# Replacements in a nanobody against a bacterial DUF4189 domain-containing protein

Target, a bacterial DUF4189 domain-containing protein: MALVVVGVATPATARDNYGAIAYSPDTRAYGYSYDSRSRAHAEKTAMARCRSYGGGCRVVTWFRNACGALALGDYGGYGGAWAGSRAAAERSALQTCAGSSSDCRVVRWACTSR

Starting nanobody, numbered sequentially along the chain: EVQLLESGGGEVQPGGSLRLSCAASGFTFSTRSMSWYRQAPGKQREWVSTITFSGITYYAESVKGRFTISRDNAKNTLYLQMSSLRAEDTAVYYCATPVPIRDLLISKGNPHYWGQGTLVTVKP

All structures and binding outcomes here are computed predictions, not measurements.

## Y58→K + S107→I + G109→I + P111→L

Would you expect Y58→K + S107→I + G109→I + P111→L to loosen this binder's hold on the target? Yes, the predicted hold loosens.

In the parent sequence, Y58 of CDR2 hydrogen-bonds to target D26 and rests against target T27, G55 and G56, while the three CDR3 residues make only glancing contact. The variant has no reliable pose. Losing the aromatic ring is a plausible cause, though no replacement is tested alone.

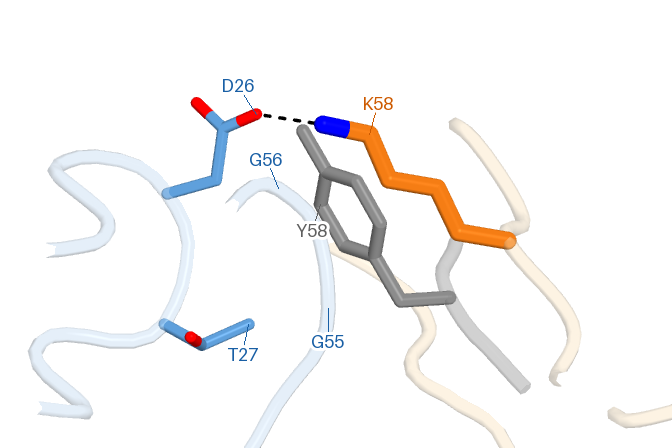
Y58→K is shown with target D26, T27, G55 and G56, with the old side chain gray, the new one orange and the target blue. Dashes in these pictures mark polar contacts in a single prediction; only those that persist from model to model count as bonds in the text.

## I56→T + S107→P

Would I56→T + S107→P be a gain or a loss for binding? A predicted gain, and both replacements enter the parent sequence.

Binder position 56 makes no lasting contact either way. In CDR3, P107 settles against target V106 and V107, which serine only grazes. Proline's nonpolar ring may suit these valines and steady the loop, although binder R102 loses its backbone hydrogen bond to target R105.

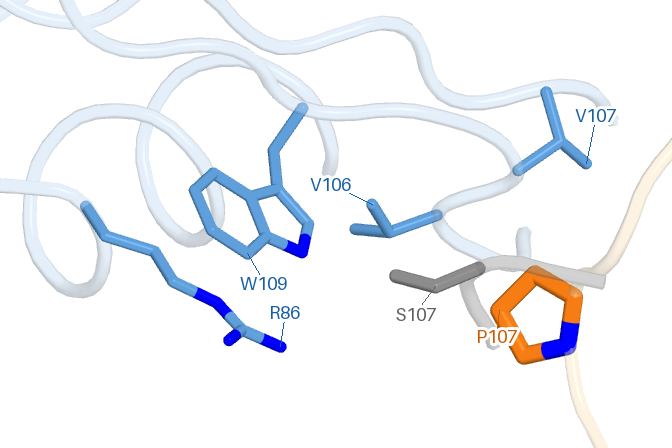
S107→P is shown with target R86, V106, V107 and W109.

## S33→E + T50→E

How would you label S33→E + T50→E for binding: gain, loss or neutral? A large predicted loss.

S33 of CDR1 hydrogen-bonds to the backbone of target D26, and T50 of CDR2 lies against target T27. The variant cannot be placed confidently. Two longer, negative side chains may crowd this target loop and repel its aspartate.

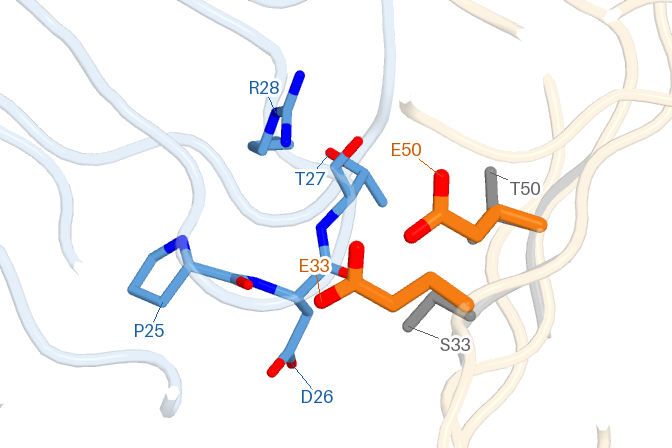
S33→E + T50→E is laid onto the parent's pose beside target P25, D26, T27 and R28.

## V99→Q + P107→L

Frankly, is V99→Q + P107→L bad news for binding? Yes, predicted binding suffers badly.

The backbone of binder V99 bonds to target R28, and binder P107 meets target V106 and V107. No dependable pose emerges afterward. Glutamine could make the same backbone bond and leucine is still nonpolar, so the trouble may lie in size or CDR3 shape.

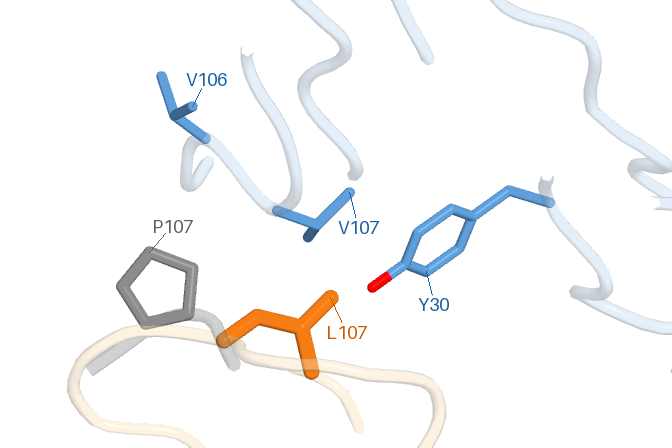
P107→L is shown with target Y30, V106 and V107.

## T52→S + K108→G

What is your verdict on T52→S + K108→G: a help, a hindrance or neither? A help to predicted binding, and both are carried forward.

Binder S52 rests on target D26 just as threonine does. Binder K108 brushes target V107, while glycine brushes both target V106 and V107. Such small contact differences do not explain the gain.

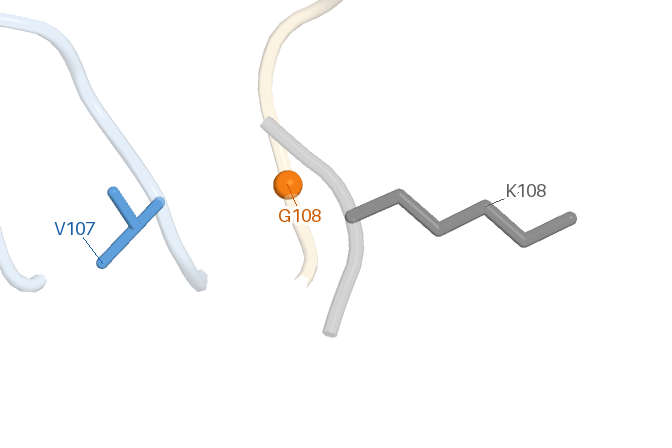
K108→G is shown with target V107.

## R102→S + G108→K

Would you expect R102→S + G108→K to loosen the hold? Yes, the modelled hold loosens.

R102 of CDR3 forms a salt bridge with target D74 and leans on target D74 and D103. Serine still hydrogen-bonds to that first aspartate but gives up the charge pairing and packing, a likely cost. Lysine at binder position 108 also loses glycine's light contacts.

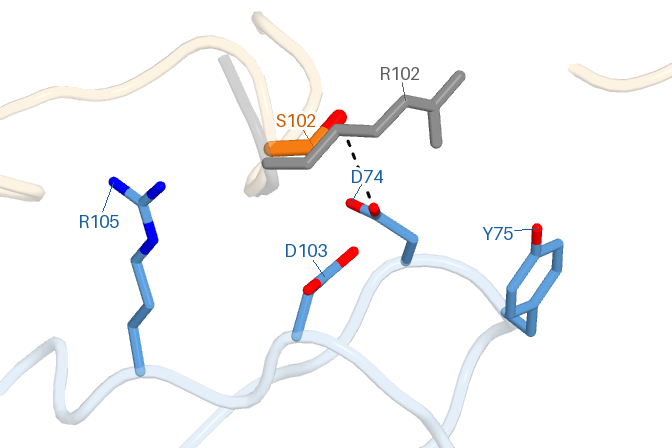
R102→S is shown with target D74, Y75, D103 and R105.

## I101→T + N110→D

Would I101→T + N110→D be a gain or a loss? A large loss in predicted binding.

Binder I101 nestles among target R28, L72, G73 and R105. Binder N110 hydrogen-bonds to the backbone and side chain of target R28 and lies against target Y30. The variant finds no convincing pose. Threonine offers less nonpolar surface and aspartate lacks asparagine's hydrogen-bond donor, so either could be responsible.

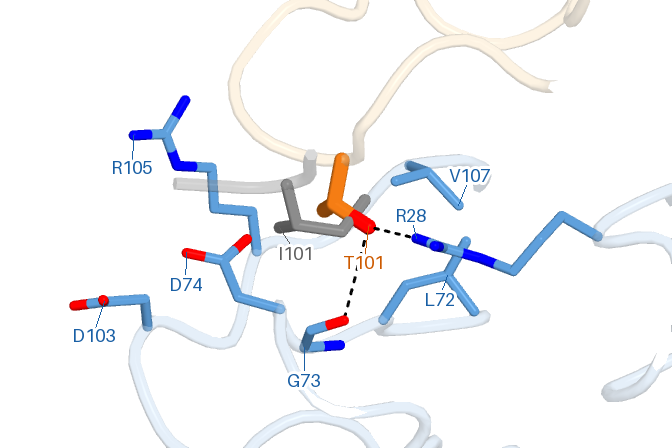
I101→T is shown with target residues including R28, L72, G73 and R105.

## F53→S + I101→V + L105→G + I106→S

Is F53→S + I101→V + L105→G + I106→S a gain, a loss or neutral for binding? A computed gain, and all four join the parent sequence.

Binder V101 keeps target L72, G73 and R105, but drops the contact with target R28 and a backbone bond to target D74. Binder S33 also loses its bond to target D26. Binder position 53 has no steady contact, and binder G105 and S106 only skim target V106. The contacts do not account for the gain; perhaps smaller side chains let CDR3 settle more easily.

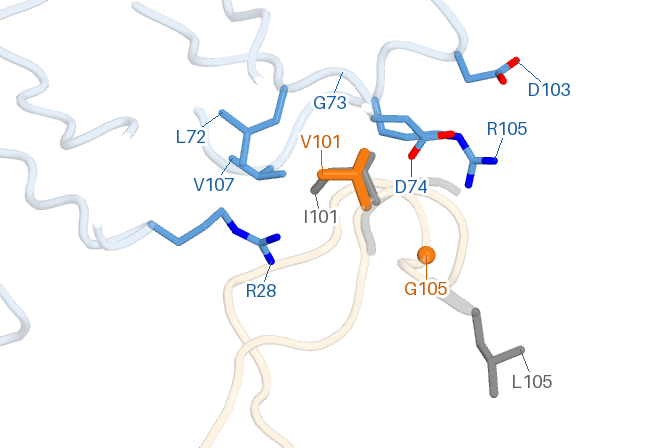
I101→V + L105→G is shown with target residues including L72, G73, R105 and V107.

## S52→Y + T56→K + R102→N + L104→W

Is S52→Y + T56→K + R102→N + L104→W bad news for binding? Yes, predicted binding falls steeply.

In the parent sequence, S52 and T56 sit by target D26, R102 pairs with target D74, and the L104 backbone bonds to target R105. The variant has no trustworthy pose. Crowding by the new rings and loss of the salt bridge are both possible reasons.

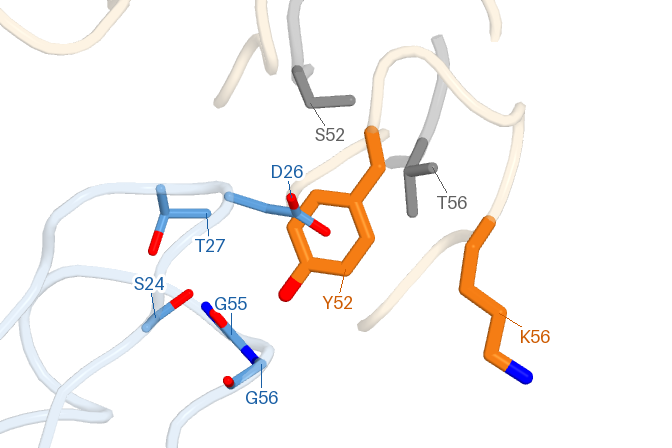
S52→Y + T56→K is shown with target S24, D26, T27, G55 and G56.

## S52→I + V101→I

Would you judge S52→I + V101→I a help, a hindrance or neither? A hindrance to predicted binding.

Binder I101 regains its contact with target R28 and its backbone bond to target D74, and binder S33 bonds to target D26 again. Added contacts therefore need not improve a design. Binder I52 still touches target D26, where a nonpolar side chain may be a poorer neighbor than serine.

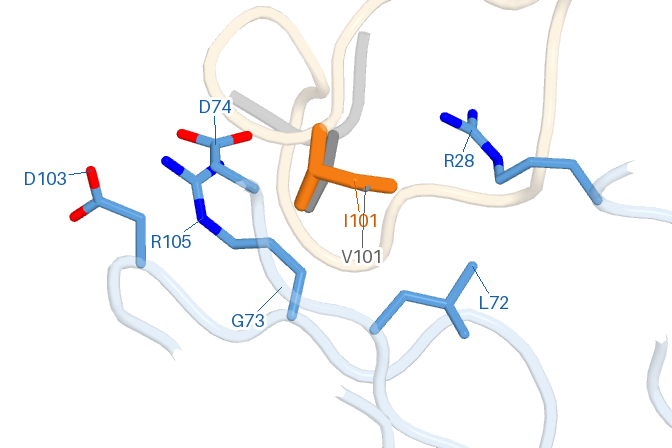
V101→I is shown with target R28, L72, G73, D74, D103 and R105.

## R102→Y + L104→V

Would you expect R102→Y + L104→V to loosen the hold? Yes, the predicted hold loosens greatly.

The salt bridge to target D74 disappears, as do both positions' backbone bonds. Binder Y102 merely grazes target R105, and binder V104 grazes target V107. Binder N110 also lets go of target R28. New bonds from binder Y37 and G109 to target Y53 and Y30, respectively, apparently cannot compensate.

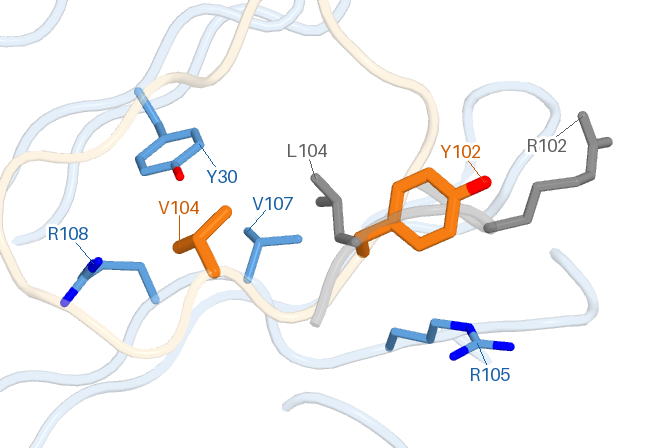
R102→Y + L104→V is shown with target Y30, R105, V107 and R108, with the parent laid onto the new pose.

## V101→K + G108→F

Would V101→K + G108→F be a gain or a loss? A large loss in computed binding.

Binder V101 fits against target L72, G73 and R105, and binder G108 now shares a backbone-to-backbone hydrogen bond with target V106. The variant's placement is uncertain. Lysine may bring unwelcome charge near the target arginine, while phenylalanine may prevent a backbone shape that glycine allows.

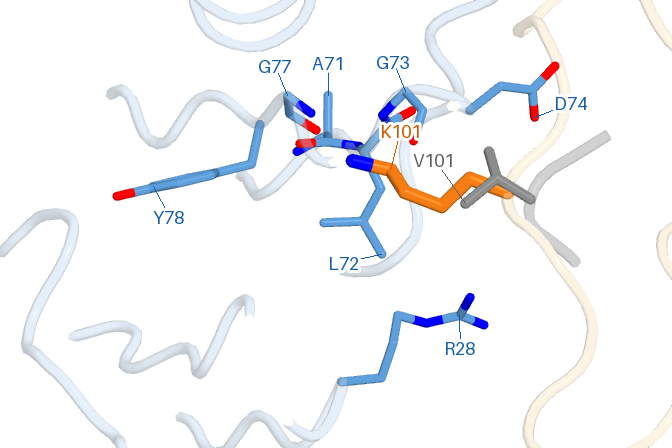
V101→K is laid onto the parent's pose among target residues including R28, L72, G73 and D74.

## P98→G + N110→W

Which label fits P98→G + N110→W: gain, loss or neutral? Loss, for predicted binding.

Both original CDR3 residues engage target R28. Glycine makes no steady contact, and tryptophan lies against target Y53 instead. The pose shifts, with binder V99 losing target R28 and binder V101 losing target L72. Releasing the arginine probably outweighs the new contacts of binder S33, Y37 and W47.

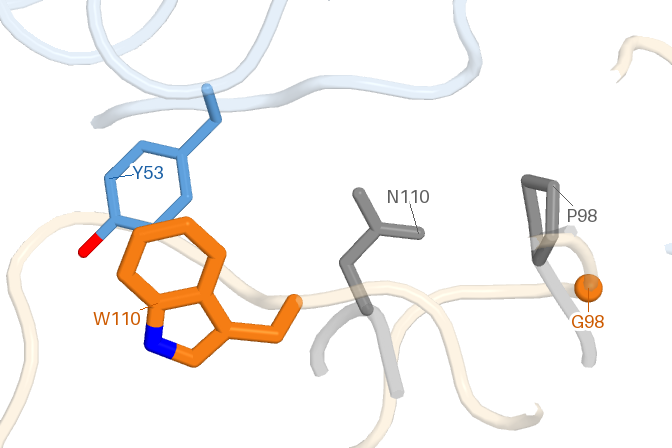
P98→G + N110→W is shown with target Y53, with the parent laid onto the new pose.

## V101→Y + N110→D

Plainly put, is V101→Y + N110→D bad news? Yes, modelled binding suffers severely.

No credible pose remains. Tyrosine may be too large for valine's place by target L72 and G73. Aspartate might seem a good partner for target R28, but unlike asparagine its side chain cannot donate a hydrogen bond to that residue's backbone. Both variants carrying N110→D also alter binder position 101, so the blame cannot be separated.

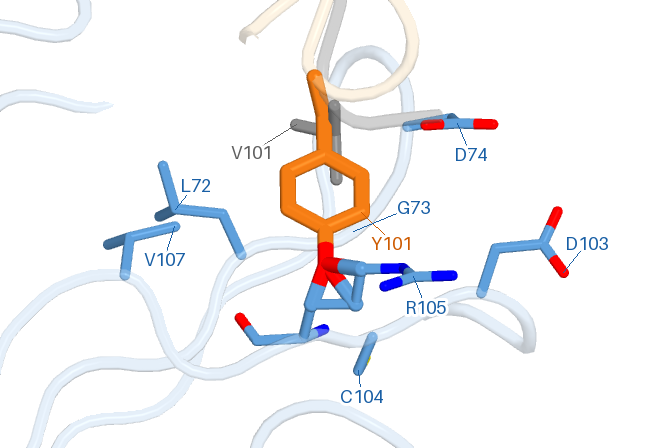
V101→Y is shown with target residues including L72, G73, D74 and R105.

## R102→E + S106→R

What is your verdict on R102→E + S106→R: help, hindrance or neither? A major hindrance to predicted binding.

Binder E102 keeps a backbone bond to target R105 but puts negative charge beside target D74, probably turning attraction into repulsion. Binder R106 loses serine's faint contact with target V106, and binder N110 loses its bonds to target R28.

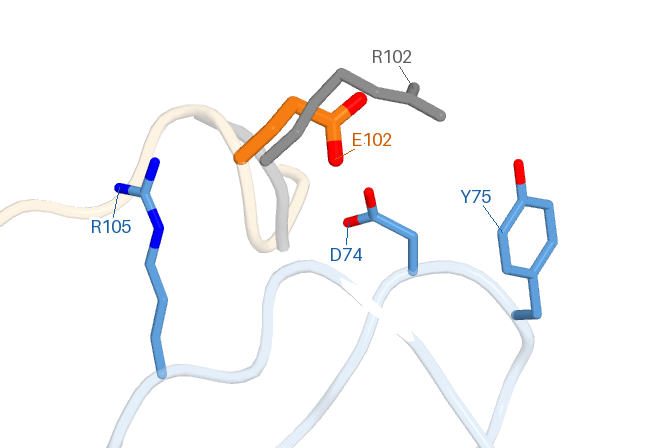
R102→E is shown with target D74, Y75 and R105.

## S52→G + R102→P + G105→I + S106→D

Would you expect S52→G + R102→P + G105→I + S106→D to loosen the hold? Yes, the computed hold is far looser.

The binder shifts. Its P102 and I105 meet target V107, I105 also reaches target R108 and W109, and its D106 backbone bonds to target R108. In exchange, the bonds from binder position 102 vanish, binder G52 scarcely reaches target D26, and binder Y58, V99 and V101 each lose a contact. The new contacts seem a poor substitute.

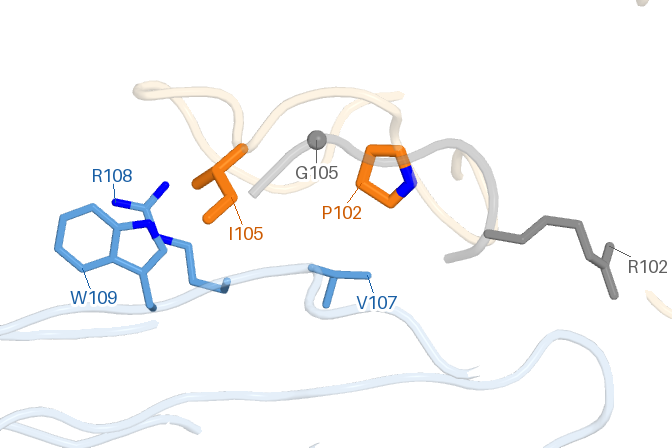
R102→P + G105→I is shown with target V107, R108 and W109, with the parent laid onto the new pose.

## What the predictions favor

The best design carries T52→S + F53→S + I56→T + I101→V + L105→G + I106→S + S107→P + K108→G. Its predicted binding is far better than the start's, with moderate confidence in the interface.

Its sequence: EVQLLESGGGEVQPGGSLRLSCAASGFTFSTRSMSWYRQAPGKQREWVSTISSSGTTYYAESVKGRFTISRDNAKNTLYLQMSSLRAEDTAVYYCATPVPVRDLGSPGGNPHYWGQGTLVTVKP

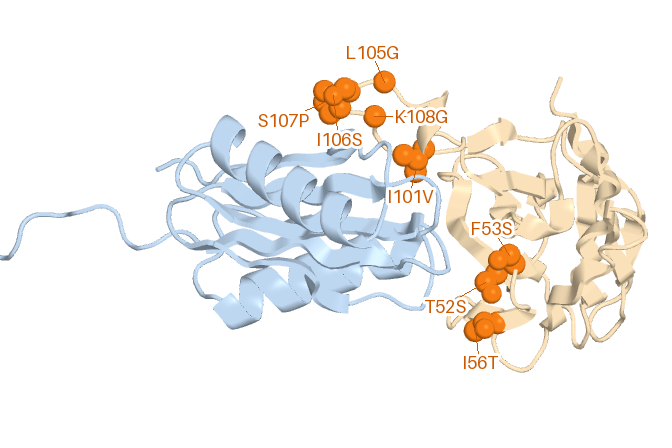
The final complex has the target in pale blue, the binder in pale orange and the side chains that differ from the start as orange spheres.

Because every variant combines replacements, single-position preferences are inferences. In CDR3, the predictions favor a positive R102 against target D74, a compact nonpolar V101 by target L72 and G73, and a neutral amide at N110, which holds target R28 together with binder P98 and V99. Binder L104 and G108 add backbone bonds to target R105 and V106, with small residues and a proline favored between them.

Outside CDR3, the binder's aromatic Y58 and small T50 and S52 cover target D26 and T27, while framework W47 rests on target S52, Y53 and G54.

The predictions argue against acidic side chains near target D26 or D74, bulk at binder positions 52 and 108, polar or aromatic residues at binder position 101, and giving up binder Y58, R102 or N110.